# Nanobody side chains at the surface of a carrier domain

The target was a carrier domain-containing protein from Streptomycetaceae.

Target sequence: MSDVITTLRPLVARVAQRTPDDLTADTRFAGLGSWGSLAAMRLLAAVEQSYGVQLDLRSYMKLETVGELADEIGRRLAAPTAHAG

Starting nanobody, numbered sequentially along the chain: EVQLLESGGGEVQPGGSLRLSCAASGFAVSTNVVSWYRQAPGKQREWVSTILADGSTLYAESVKGRFTISRDNAKNTLYLQMSSLRAEDTAVYYCAKRGFEYDPSTGSGGNQVYWGQGTLVTVKP

Predicted complex (target, then binder):
């Protein structure tokens, strides 16, 4: 199990106004009662700030589950941005 | 200006331990996302561990249970405690600052990664 999902749950829970224990890798964003475009953008901002990564917006909006987002965050951590030089 | 200076590398036998240090300046480790990466000869740079601003830690599967990332906010220093070292851990280890920073002098924003110069860890067979 990726450590990313463990650290991601509180962020999703805060945006969705749920407890972190209610969320799993299989949890679908669309299944959260208050989920919409604003919640999705609030989560994106929280993720980028909390992990220090930048996600591609088009790809981000296609992600359906908490686990898919955790995997994408892990990929961004593993592949650092080459802005030096 | 952001600077990162790694130290603590050296030679060690398999099963041994080392603690790496990264002295940071130009930013506070307590409020930033900071990481360790490593690069073995002839291989791509590999993520090892990250400590988030809130103190949460993340590890690559290859080091989980053997390495511990930590920081000392008073000394503004990041650490990597390595134990149960193996030959495949031989690499130059780099400290890195991750974060989205807008630089008004250049007008640029983006996901920035600032690197130290590295410290060599050799695990002798």
């Amino acid at each position: 199990m990726s450590d990313v999902i463990t650290t991601l749950r509180p962020l999703v829970a805060r945006v969705a106004q749920r407890t972190p224990d209610d969320l799993t890798a299989d949890t679908r964003f669309a299944g959260l009662g208050s989920w919409g475009s604003l919640a999705a953008m609030r989560l994106l901002a929280a993720v980028e700030q909390s992990y220090g990564v930048q996600l591609d917006l088009r790809s981000y909006m296609k992600l359906e589950t908490v686990g898919e987002l955790a995997d994408e965050i892990g990929r961004r951590l593993a592949a650092p941005t080459a802005h030096a030089g | 200006e952001v600077q990162l200076l790694e130290s603590g590398g050296g030679e060690v036998q398999p099963g041994g331990s080392l603690r790496l240090s990264c002295a940071a300046s130009g930013f506070a480790v307590s409020t930033n996302v900071v990481s360790w990466y490593r690069q073995a000869p002839g291989k791509q740079r590999e993520w090892v561990s990250t400590i988030l601003a809130d103190g949460s830690t993340l590890y690559a599967e290859s080091v989980k249970g053997r390495f511990t990332i930590s920081r000392d906010n008073a000394k503004n220093t990041l650490y990597l405690q390595m134990s149960s070292l193996r030959a495949e851990d031989t690499a130059v280890y780099y400290c890195a600052k991750r974060g989205f920073e807008y630089d008004p002098s250049t007008g640029s924003g983006g996901n920035q990664v600032y690197w130290g110069q590295g410290t060599l860890v050799t695990v002798k067979p």

All structures and outcomes described here were predicted by computation, and none was measured in an experiment.

## CDR2 and the target's helices

The first design carried T50N in the binder's CDR2 loop, where Thr50 had only grazed the target's Leu77. The mutation was predicted to weaken binding, so the starting nanobody remained the current lead. No reliable bound structure emerged, leaving open whether the more polar asparagine suited that nonpolar neighbor poorly or disturbed the nanobody itself.

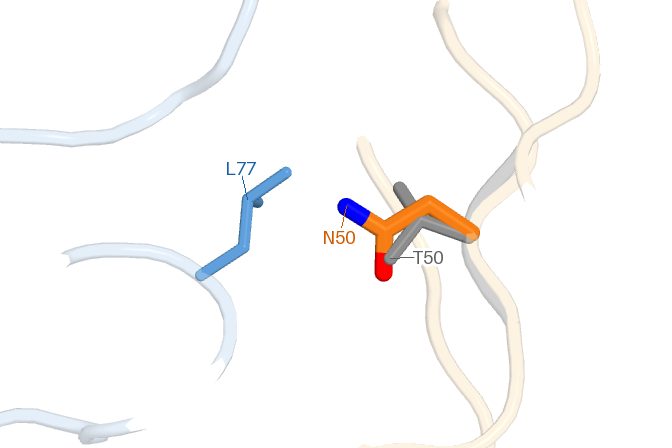
T50N overlaid on the earlier pose near target Leu77, with the old side chain gray, the new one orange and target residues blue. These views use one predicted model apiece and draw its polar contacts as dashes; the text follows the consensus of the predictions, so the two can differ.

Y59K and G110D changed two binder residues that lightly touched the target, Tyr59 at Asp3 and Gly110, in CDR3, at Gln54. Predicted binding was about the same, and neither was kept. Lys59 still only brushed Asp3 and Asp110 had no stable contact, so neither new charge seemed to find a partner.

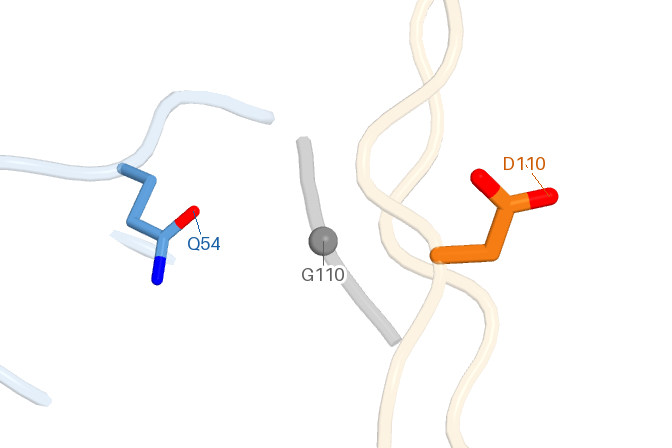
G110D beside target Gln54.

Y59I was then paired with R98Q. The binder's Arg98 had hydrogen-bonded to the backbone of target Arg76 and rested against Leu77. The pair was computed to be roughly neutral and was set aside. Gln98 lay against target Gly52 instead, the Ile59 backbone bonded to Asp3, and binder Asn111 and Gln112 gained hydrogen bonds to Gln54 and His83. These gains may have offset the lost arginine contacts.

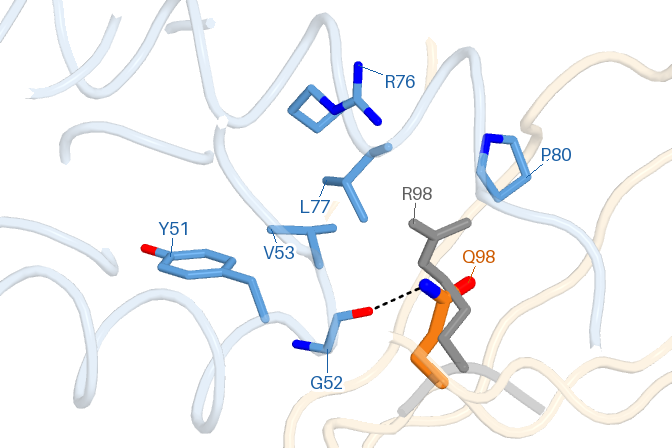
R98Q among target Gly52, Arg76 and Leu77.

## CDR3 and the surface around Glu48 and Gly52

F100V and N111L came together in CDR3. Phe100 had skimmed target Gln54, while Asn111 had hydrogen-bonded to Gln54, Thr81 and His83. This design was predicted to strengthen binding and became the current lead. Val100 settled against target Glu48, whereas Leu111 made only glancing contacts. A better fit of the compact valine may have outweighed the lost hydrogen bonds, although neither mutation was tested alone.

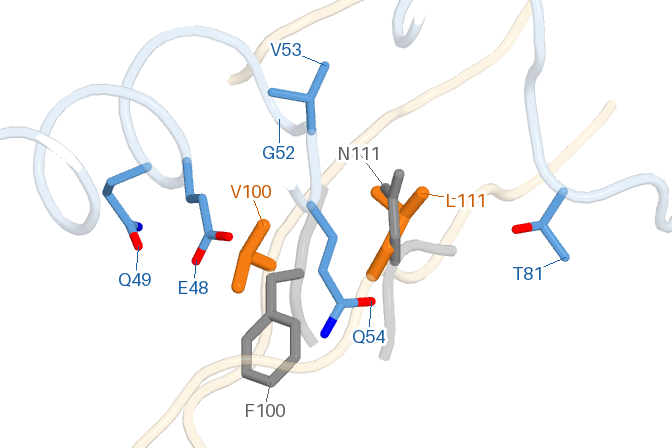
F100V and N111L with target Glu48, Gly52, Gln54 and Thr81.

The next design combined R98S and V113L. In the current lead, Arg98 lay against target Gly52 and Leu77 and bonded to the Gly52 backbone, while Val113 brushed Thr81 and His83. The pair was computed to be strongly unfavorable and was dropped. It gave no dependable pose. Serine was probably too short to replace arginine, but Leu113 could also have contributed.

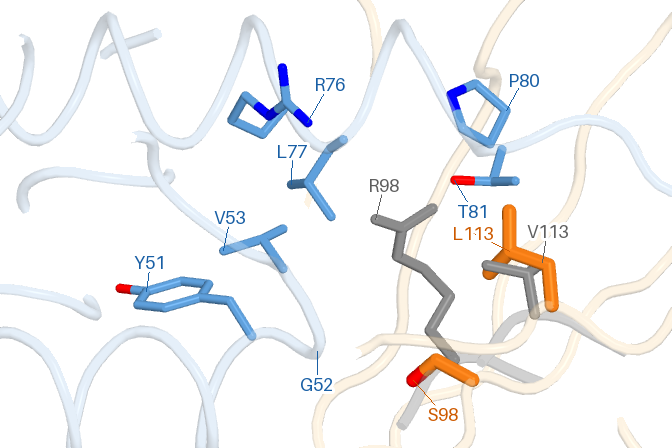
R98S and V113L overlaid on the earlier pose near target Gly52, Leu77 and Thr81.

R98P altered that same arginine alone. Binding was predicted to weaken greatly, so Arg98 stayed. The complex again could not be modelled reliably. Proline cannot donate a hydrogen bond and constrains the backbone. Since glutamine had been tolerated in an earlier background, the position appeared to need a long, flexible polar side chain more than a charge.

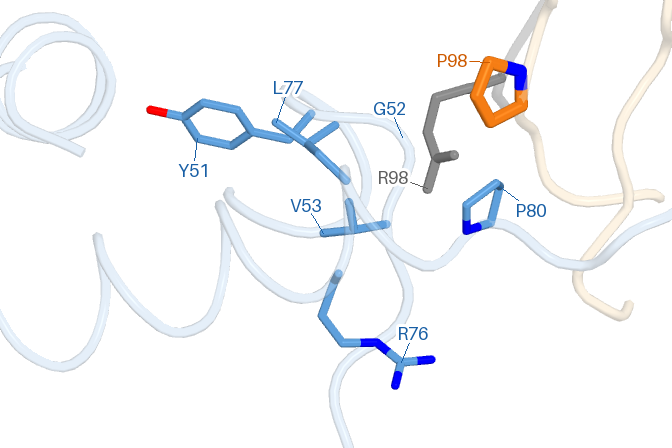
R98P overlaid on the earlier pose near target Gly52 and Leu77.

S108R replaced a CDR3 serine that had no lasting contact with the target. The mutation was computed to be favorable and joined the current lead. Arg108 formed a salt bridge with target Glu48. Its length and positive charge likely let it engage a carboxylate beyond the reach of serine.

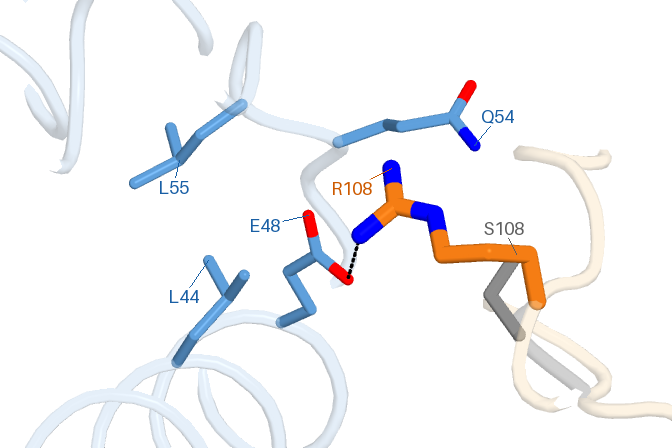
S108R with target Leu44, Glu48, Gln54 and Leu55.

V34M, in CDR1, accompanied G110K. Val34 had made no persistent target contact, and Gly110 had only skirted target Gln54. Together they were predicted to strengthen binding, and both were carried forward. The contacts were unchanged and did not explain the gain. Methionine might have improved packing within the nanobody, or lysine might have complemented nearby negative charge on the target.

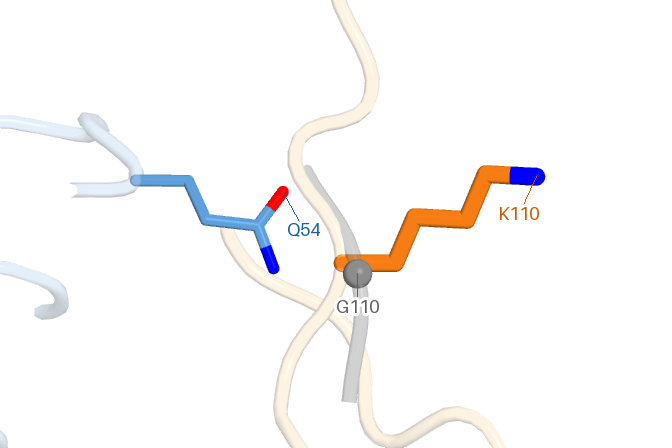
G110K beside target Gln54.

## The target's two ends

L58G removed a CDR2 side chain that had nestled against target Asp3, Val4 and Tyr51. A large loss of binding was predicted, and the current lead kept its leucine. Gly58 retained only a faint contact with Asp3. The likely cost was lost nonpolar packing on Val4 and the Tyr51 ring, perhaps compounded by a looser backbone.

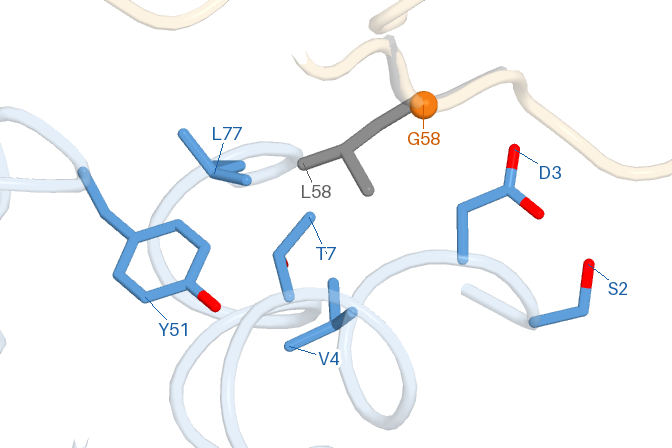
L58G with target Asp3, Val4 and Tyr51.

Near the target's C-terminal tail, V113Q replaced a binder valine that by now had no stable target contact. It was computed to be highly unfavorable and was discarded. Gln113 hydrogen-bonded to both backbone and side chain of target Thr81, and binder Leu111 also settled against that threonine, but Arg98 lost its packing on target Leu77. New bonds to a probably mobile tail may have been poor compensation for disturbing that contact.

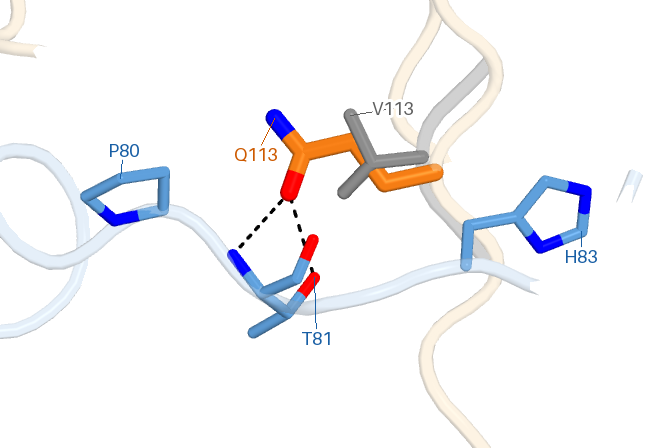
V113Q with target Pro80, Thr81 and His83.

## The CDR3 loop and the CDR2 edge

G109T added a side chain where the binder's backbone hydrogen-bonded to target Gln54. Computed binding hardly moved, and Gly109 was retained. Thr109 preserved that bond and both packed against and hydrogen-bonded to target Glu48, while Val100 gained contact with target Gln49. However, Arg108 lost its salt bridge and a hydrogen bond to the backbone of target Leu55, suggesting an even trade.

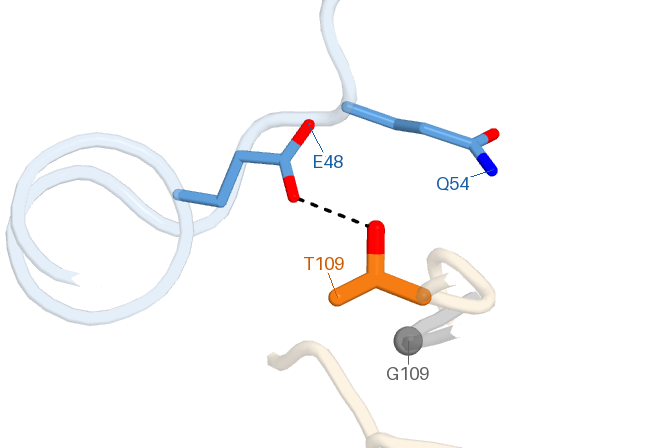
G109T with target Glu48 and Gln54.

S56T and R108H changed both loops. Ser56 had grazed target Thr7, and Arg108 had held Glu48 and the Leu55 backbone. The design was predicted to weaken binding and was not adopted. His108 touched and hydrogen-bonded to Glu48, but made neither the salt bridge nor the Leu55 bond. Thr56 took over the packing on Thr7 from binder Leu52, and binder Trp47 reached target Met1. The shorter, mostly neutral histidine was a plausible cause, though the CDR2 shift could also have mattered.

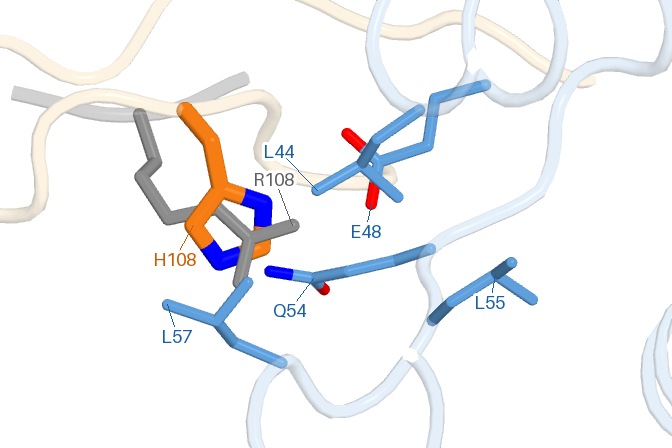
R108H with target Glu48, Gln54 and Leu55.

T57V and Y114W involved binder Thr57, in slight contact with target Ser2, and Tyr114, which had no consistent partner. The pair was computed to be neutral, leaving the current lead unchanged. Val57 merely brushed target Asp3 and Trp114 remained unengaged, so both positions seemed peripheral.

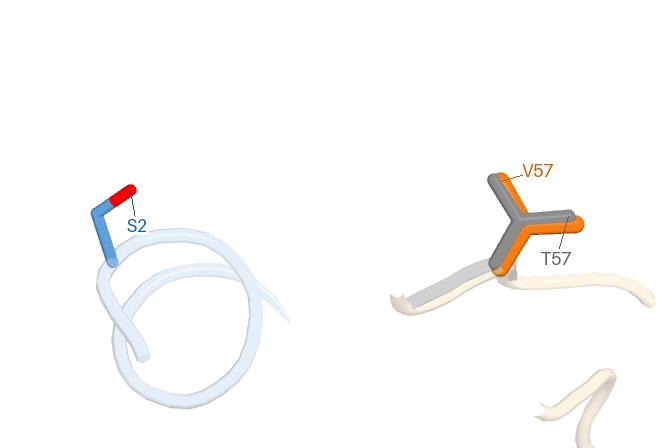
T57V beside target Ser2.

R108P and G109E replaced the arginine paired with target Glu48 and the glycine bonded to Gln54. This combination was computed to be unfavorable, and neither mutation was kept. Pro108 made no stable contact and Val100 lost its packing on target Gly52, although the backbones of Glu109 and Leu111 both bonded to Gln54. Removing a positive charge while adding a negative one probably suited the Glu48 neighborhood poorly.

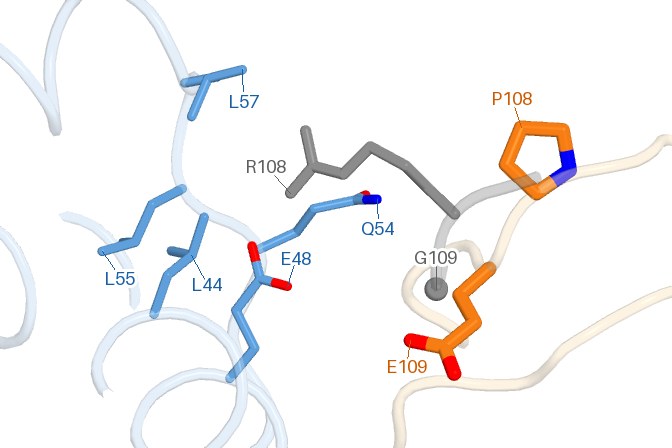
R108P and G109E with target Glu48, Gln54 and Leu55.

## Nonpolar contacts near Tyr51 and Pro80

L52Y and G109F introduced two aromatic rings. Binder Leu52 had sat against target Thr7 and Tyr51, while Gly109 supplied its backbone bond to Gln54. Predicted binding weakened sharply, and the current lead stood. No trustworthy pose was available to show why. Either ring might have crowded its site.

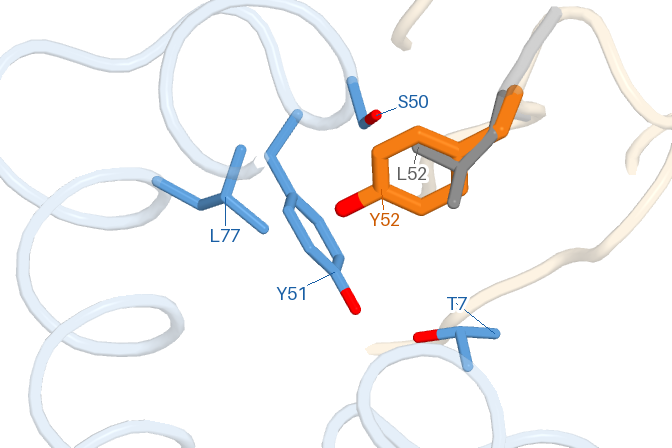
L52Y overlaid on the earlier pose near target Thr7 and Tyr51.

V113I enlarged the binder valine that lacked a steady partner. The mutation was predicted to leave binding essentially unchanged and was not retained. Ile113 reached target Pro80 without evident benefit. Set beside glutamine, it suggested that staying nonpolar and beta-branched mattered more here than adding contacts.

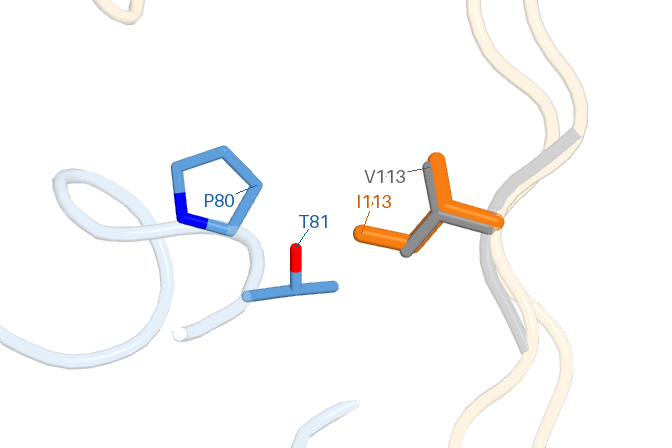
V113I with target Pro80 and Thr81.

T50S and L52N altered CDR2, where Thr50 lightly met target Leu77 and Leu52 covered Thr7 and Tyr51. The pair was computed to be very unfavorable and was rejected. The binder could not be placed with confidence. Asparagine was probably a poor substitute for leucine's nonpolar surface, but position 50 had also been sensitive when changed alone.

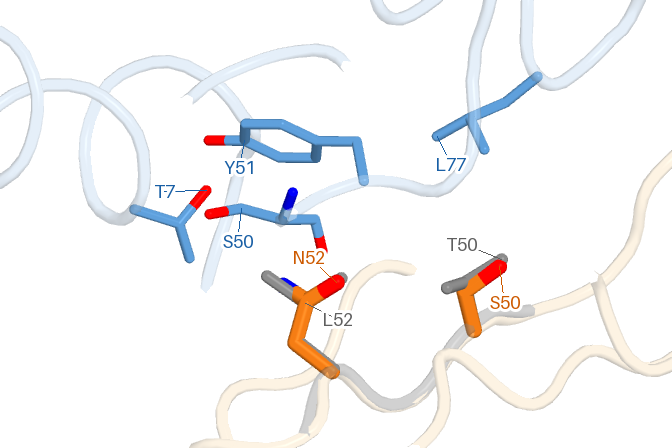
T50S and L52N overlaid on the earlier pose near target Thr7, Tyr51 and Leu77.

## The whole interface

The best design carried V34M, F100V, S108R, G110K and N111L. It was predicted to bind far better than the starting nanobody, with a confidently modelled interface.

Final sequence: EVQLLESGGGEVQPGGSLRLSCAASGFAVSTNVMSWYRQAPGKQREWVSTILADGSTLYAESVKGRFTISRDNAKNTLYLQMSSLRAEDTAVYYCAKRGVEYDPSTGRGKLQVYWGQGTLVTVKP

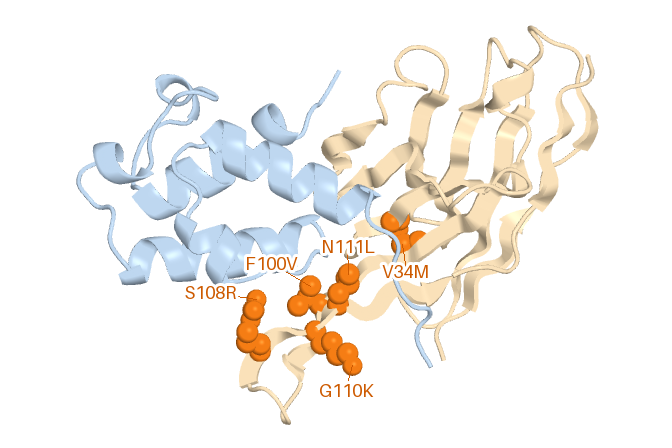
The final complex, with the target pale blue, the binder pale orange and side chains that differ from the start as orange spheres.

The predictions favored nonpolar cover for target Tyr51, supplied by binder Val33, Leu52 and Leu58, with the clearest evidence for Leu58. Target Leu77 was held by framework Trp47 and a hydrogen bond from Tyr37 to its backbone. In CDR3, they favored a long polar side chain at 98 spanning target Gly52 and Leu77, and arginine at 108 facing Glu48. A compact valine at 100 and a backbone bond from 109 to target Gln54 extended that surface. Val100 with Leu111, and Met34 with Lys110, were supported only as pairs.

The predictions argued against asparagine at binder position 50, glycine at 58, proline at 98 and glutamine at 113, where a branched nonpolar residue fared better. Designs that replaced Leu52 or Arg108 also lost ground, though always alongside a second mutation. Overall, they favored preserving the packing around target Tyr51 and Leu77 and matching the charge of Glu48 over adding hydrogen bonds to the target's tail.